# Shaping a nanobody against an Actinoallomurus STAS domain

A loop phenylalanine is the only aromatic residue in this site, sitting beside a largely helical, hydrophobic surface with a few charges. The target is a STAS domain-containing protein from Actinoallomurus, and the binder is a nanobody (VHH).

Target sequence: MEELTLTHRRLPGTTVVAVGGELDAATARGLEAFLSEVLHEGDDLVFDLTALTFMDTSGLGVILAAGERTRRLGGRPCLAGLRGGPARVVALTGIASAVPVYDTVDDALVTATGAAAGAMAY

Starting nanobody: QVQLQESGGGLVQAGGSLRLSCAASGSSISNFVLGWYRQAPGKQRELVAVILGKFTIYADSVKGRFTISRDNAKNTVYLQMDSLRPEDTAVYYCNALDLSRDIEEYWGQGTQVTVSS

Predicted starting complex, target first:
Amino acid sequence: MEELTLTHRRLPGTTVVAVGGELDAATARGLEAFLSEVLHEGDDLVFDLTALTFMDTSGLGVILAAGERTRRLGGRPCLAGLRGGPARVVALTGIASAVPVYDTVDDALVTATGAAAGAMAY
Amino acid sequence: QVQLQESGGGLVQAGGSLRLSCAASGSSISNFVLGWYRQAPGKQRELVAVILGKFTIYADSVKGRFTISRDNAKNTVYLQMDSLRPEDTAVYYCNALDLSRDIEEYWGQGTQVTVSS
């Protein structure tokens, strides 16, 4: 069983949180505590899920709670880099209709930094 | 195994209300992701609402008019539909997801909702 791995980096107006390993009932509190330490009011939140290998209802709940808080405080949450089982979970639950999902962190960051104002894709 | 049975569909005038119920049997759904989907004739099935723990997700077309809820003691999920419109006419399906290591998805047989002008 892989441990949950957590890192973050802060960019202007955006916090990227990388979540790797297994996000489940046993590890969800660790993510919750990490988020409470690293998130800033008003920042966009990018979850880098490239290294995430498993996610259940408990893990999804923490991600959704962080997204809800981010929106309430003026930021925009999103998910990036989903693969394997976690990608299937997101597809089956329909949460993409509430939390934007990007193929890559770079795609998410282009949108989060406002490059969309006529410079996107160019 | 989980079996889902919808009820509460029917014919209603525009502006009216209906409450759909979906009773589960076989095992507890308290840790499942629960949802309502709908399919109008000639269209693909679309998400209406999802509930996961305390969190709810709604399609934009139903926000403010529909409310999903659950009663774990009755092993039941509900959809309260207010301010109904003719475009809400569809077969409504209950969905339950067990997100264990072997993901399991369950569907009800559906209940017809018809909203007349």

Every structure and outcome here was computed, with no binding measurements behind it. Numbering runs sequentially along each chain, without an antibody scheme. Substitutions always refer to the binder, and each trial was compared with the working design, the best one up to that point.

## Trial 1: I57D + L99E

When I57D + L99E went into the binder, predicted affinity fell sharply. I57 in CDR2 had packed against target I95 and A98, and L99 in CDR3 against target D56 and V89. The variant could not be placed reliably. Carboxylates probably suited these greasy spots poorly, especially beside D56, though neither change was tested alone.

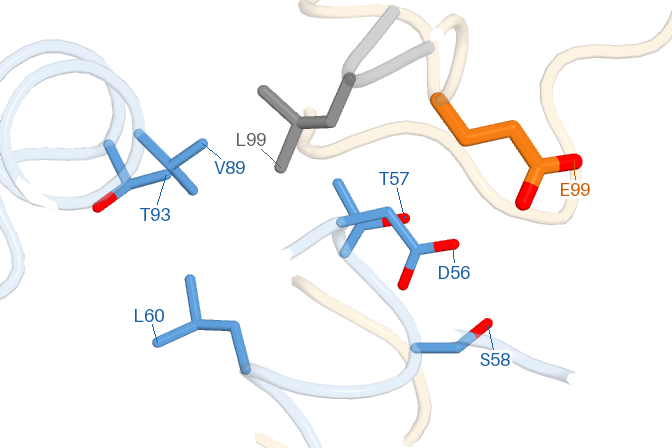
L99E near target D56, T57 and V89, with the old side chain gray, the new one orange and target residues blue. Throughout, dashed lines are the polar contacts of just the one model drawn; only those that persist from model to model count as bonds in the text.

## Trial 2: N31S

Summary for N31S: a neutral change in predicted binding. Asparagine and serine at this CDR1 position both only grazed target T57, so there was apparently little to gain or lose. N31 stayed.

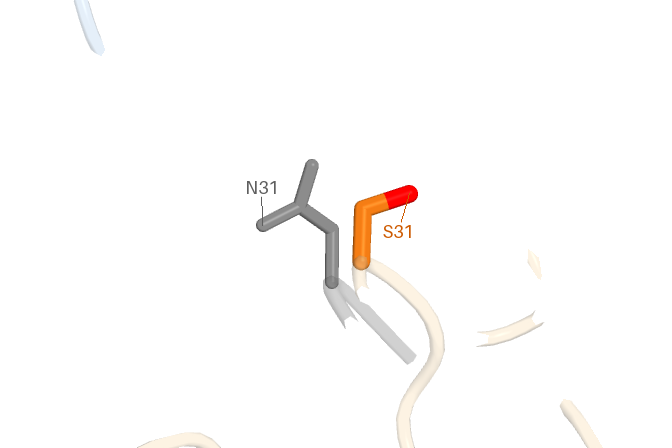
N31S, with no target residue close enough to draw.

## Trial 3: I57R + I103V

The I57R + I103V variant was predicted to bind far worse. I57's contacts with target I95 and A98, and CDR3 I103's with target R88, gave way to an uncertain pose. A long cation on a hydrophobic patch could explain that, as could valine's shorter reach.

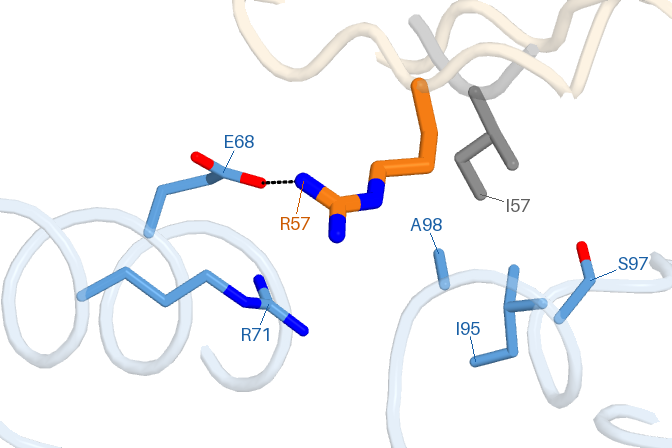
I57R near target E68, R71, I95 and A98.

## Trial 4: R101E + I103P

With R101E + I103P in the binder, computed affinity dropped steeply. R101 in CDR3 had formed salt bridges with target E22 and D24, whereas glutamate kept only the packing on target F54. Proline at 103 hardly reached target R88. Charge reversal near acids and a constrained backbone were both plausible causes.

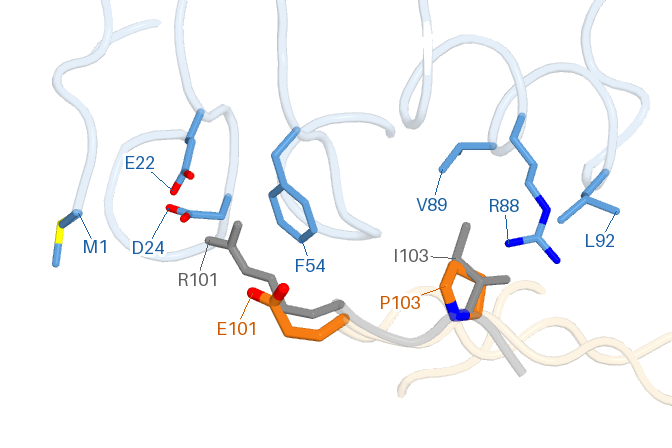
R101E + I103P near target E22, D24, F54 and R88.

## Trial 5: L52I + R101P

Summary for L52I + R101P: a predicted improvement, and the new working design. In CDR2, residue 52 shifted from target T57 and L60 to L60 and L64, a more hydrophobic pairing. P101 gave up the salt bridges and only brushed target F54, while binder I103 picked up target V89. The salt bridges were therefore dispensable here, although the credit could not be divided between the substitutions.

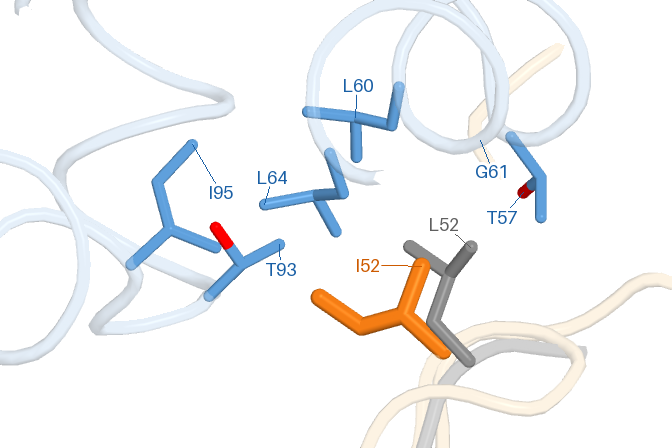
L52I near target T57, L60 and L64.

## Trial 6: L99P + I103M

The L99P + I103M variant bound far worse in the prediction, with no dependable pose. L99 had covered target D56 and V89, and I103 target R88, V89 and L92. Proline may have distorted CDR3, or flexible methionine may have fitted less snugly than isoleucine.

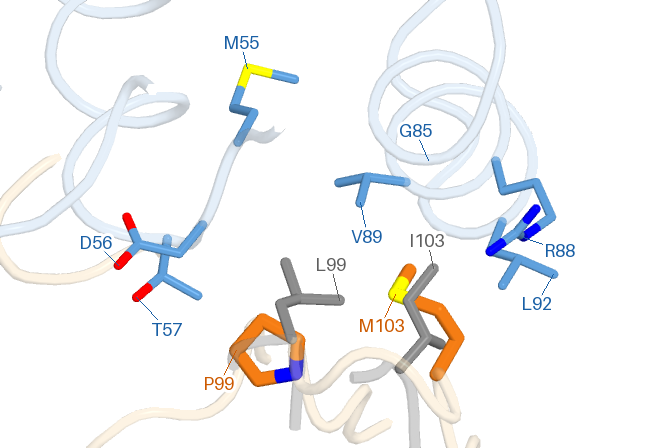
L99P + I103M near target D56, R88, V89 and L92.

## Trial 7: I52L + L97I

Putting in I52L + L97I lowered predicted affinity greatly. L52 kept target L60 and L64 and added T57. In CDR3, I97 kept target L92 and added T93, and binder L99 also reached target T57. These extra contacts did not explain the loss.

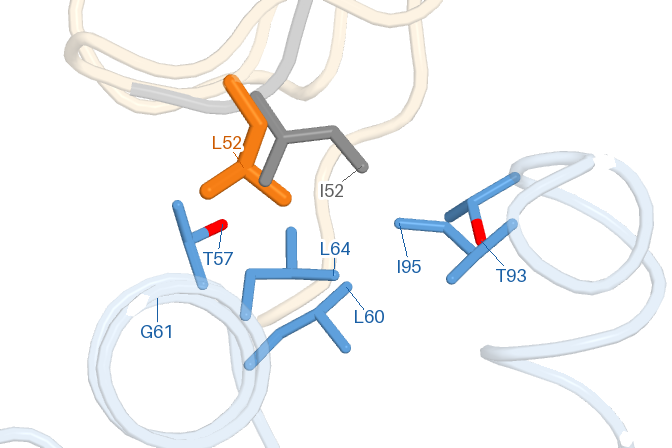
I52L near target T57, L60 and L64.

## Trial 8: K54R

Summary for K54R: an improvement in modelled binding, so it joined the working design. Lysine at this CDR2 position had made no lasting contact, but arginine formed a salt bridge with target E68. Its longer reach and broad guanidinium group probably made that helical glutamate easier to engage.

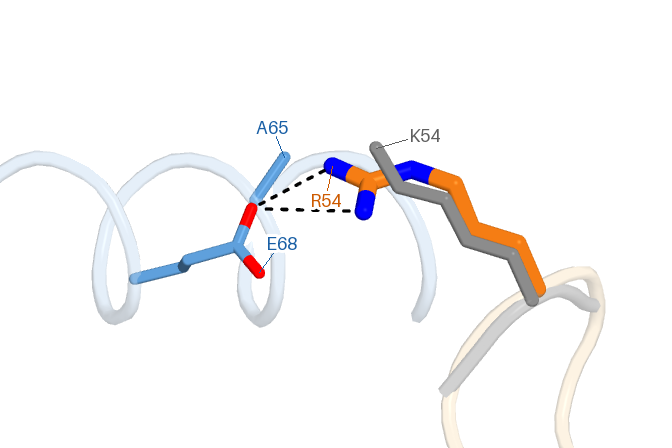
K54R near target A65 and E68.

## Trial 9: V33L + P101Y

The V33L + P101Y variant was expected to bind much worse. Residue 33 in CDR1 moved from target T93 to T57, and tyrosine at 101 still only skimmed target F54. Binder I52 gained target I95 and binder I57 gained target G94, but binder F55 lost target G61. The added bulk may have nudged the nanobody out of position.

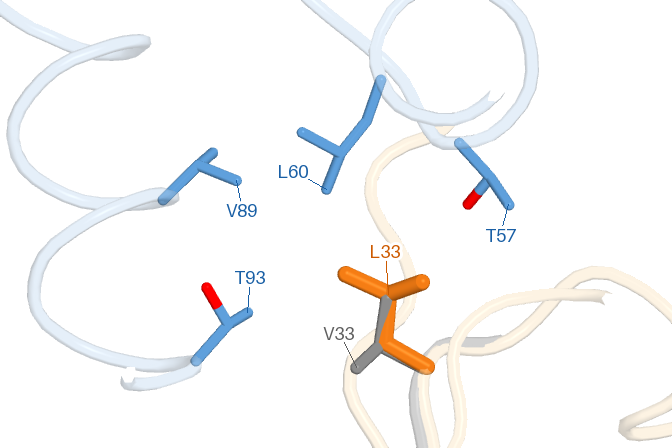
V33L near target T57 and T93.

## Trial 10: R54Y + S100G

When R54Y + S100G went in, predicted affinity fell. Tyrosine lost the salt bridge to target E68 and found no stable replacement. In CDR3, G100 retained a faint touch on target F54 but not D56. Binder F55 also left target G61, and I103 left target V89. Given trial 8, the missing salt bridge was a likely contributor.

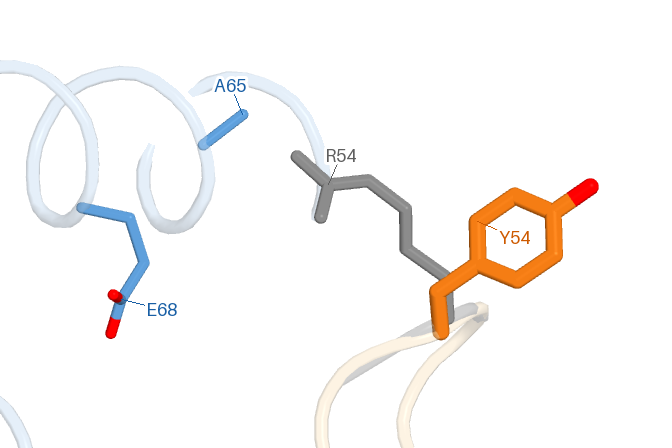
R54Y near target A65 and E68.

## Trial 11: F32Y + F55Y

Summary for F32Y + F55Y: a predicted setback. Residue 32 in CDR1 was marginal to target T57 either way. F55 in CDR2 had lain along target G61, L64, A65 and E68, while tyrosine kept only L64 and A65. Its hydroxyl may have disturbed the ring's fit on the helix, though F32Y could also have contributed.

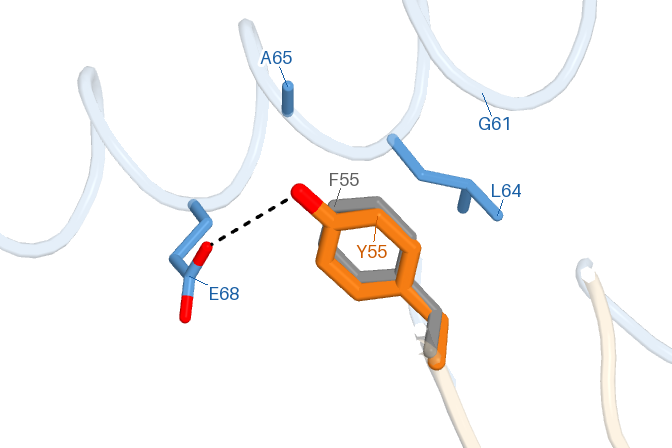
F55Y near target G61, L64, A65 and E68.

## Trial 12: L99S

The L99S variant was computed to bind far worse. Serine traded packing on target D56 and V89 for a hydrogen bond to the backbone of target T57. Binder V33 gained target T57 and I103 gained target G85, yet the result suggested that none of this replaced leucine's nonpolar bulk.

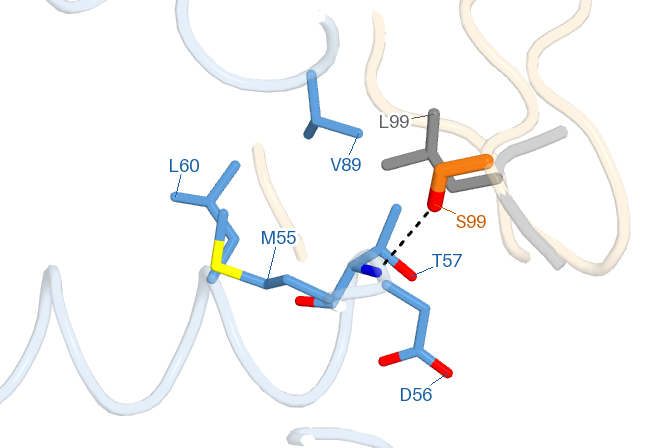
L99S near target D56, T57 and V89.

## Trial 13: S100D

With S100D in the binder, predicted affinity held. Serine had only grazed target F54 and D56. Aspartate packed against F54 but brought its negative charge near D56, and the effects may have cancelled. The working design kept S100.

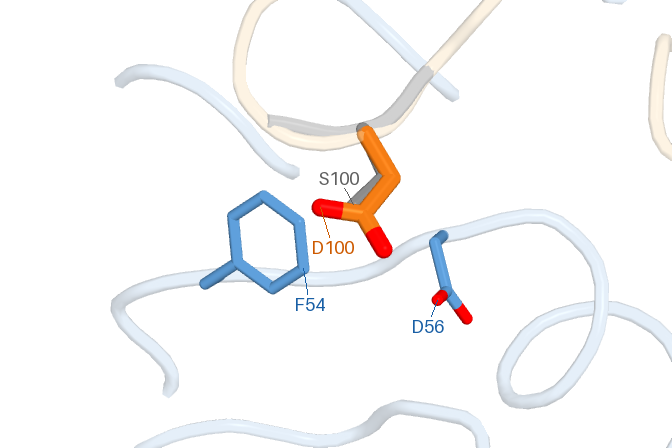
S100D near target F54 and D56.

## Trial 14: I57L

Summary for I57L: a setback in predicted binding. Leucine kept target I95 and added A98, while binder F55 lost target G61. Since hydrophobicity was nearly unchanged, isoleucine's branching close to the backbone probably mattered, perhaps for how CDR2 sat.

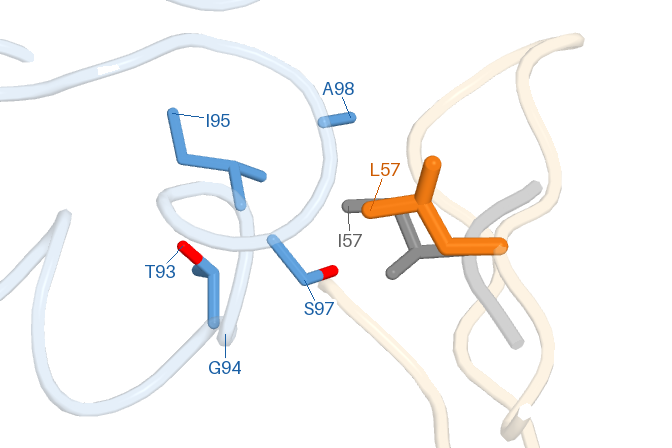
I57L near target I95 and A98.

## Trial 15: I52L + L97Y

The I52L + L97Y variant was predicted to bind much worse. L52 swapped target L64 for T57, while Y97 still packed on target L92. The ring may have been too large. This trial and trial 7 both included I52L, but neither separated it from a change at 97.

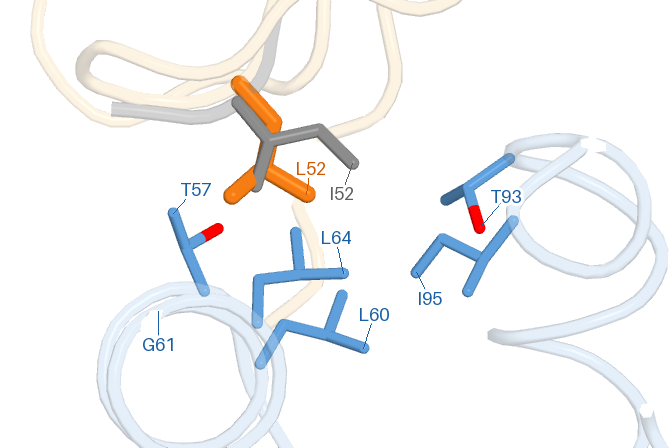
I52L near target T57, L60 and L64.

## Trial 16: F55R + I103E

Introducing F55R + I103E cut predicted affinity sharply and left no credible pose. F55 had rested on the target helix from G61 to E68, and I103 on target R88, V89 and L92. Opposite charges were available nearby, but probably could not compensate for the lost hydrophobic packing.

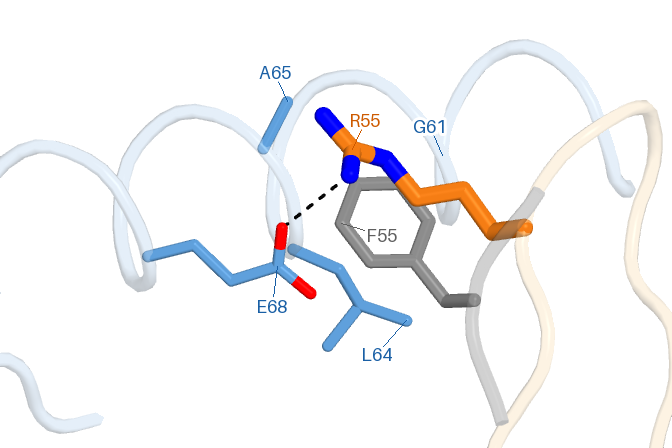
F55R near target G61, L64, A65 and E68.

## Trial 17: I57N

Summary for I57N: a predicted setback. Asparagine exchanged packing on target I95 for a hydrogen bond to target S97. Binder I52 gained target T93, but R54 lost its salt bridge to target E68, and F55 lost target G61 and A65. As with leucine, replacing I57 seemed to unsettle its CDR2 neighbours.

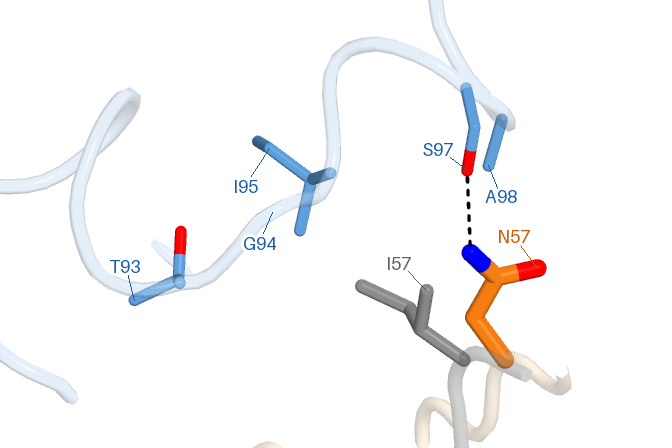
I57N near target I95 and S97.

## Trial 18: G53L + P101G

The G53L + P101G variant was predicted to bind better and became the working design. Glycine at 53 in CDR2 had scarcely met target T57, whereas leucine packed against it. Residue 101 remained at the fringe of target F54. The new packing was the visible gain, though a more flexible CDR3 may also have helped.

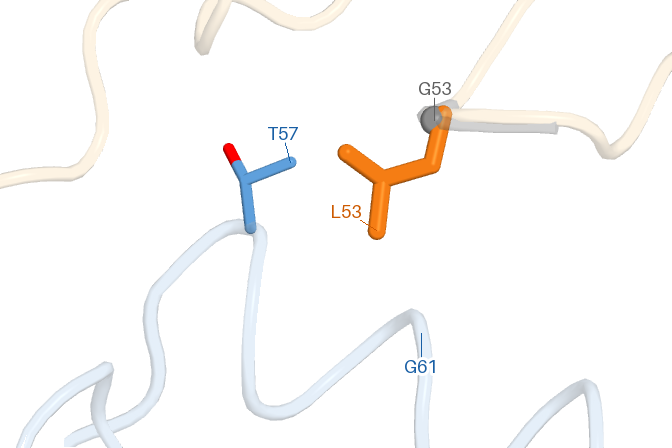
G53L near target T57 and G61.

## What this target wants from a binder

The best design came from trial 18 and carried L52I + G53L + K54R + R101G relative to the start. It was predicted to bind far better than the starting nanobody, with a confidently modelled interface.

Final nanobody: QVQLQESGGGLVQAGGSLRLSCAASGSSISNFVLGWYRQAPGKQRELVAVIILRFTIYADSVKGRFTISRDNAKNTVYLQMDSLRPEDTAVYYCNALDLSGDIEEYWGQGTQVTVSS

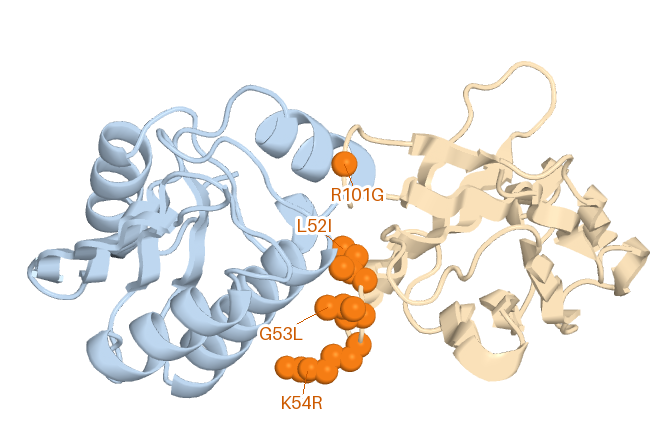
The final complex, with the target pale blue, the binder pale orange and side chains that differ from the start as orange spheres.

The predictions favor a closely fitted hydrophobic CDR2: I52 on target L60 and L64, L53 on target T57, F55 on target L64 and A65, and I57 on target I95. Beside these, arginine at binder 54 pairs with target E68. Single substitutions support R54 and I57, while the case for the others rests on paired changes.

In CDR3, they favor aliphatic side chains: L97 on target L92, I103 on target R88, V89 and L92, and L99, the one tested alone, on target D56 and V89. Binder V33 covers target T93. Hydrogen bonds join binder N31's backbone to target T57, and framework Y37 to the backbone of target L92.

Binder positions 31 and 100 tolerated small polar swaps, and 101 needed no salt bridge. The predictions argue against putting charges on the hydrophobic contacts, trading that packing for a hydrogen bond, or treating leucine and isoleucine as interchangeable.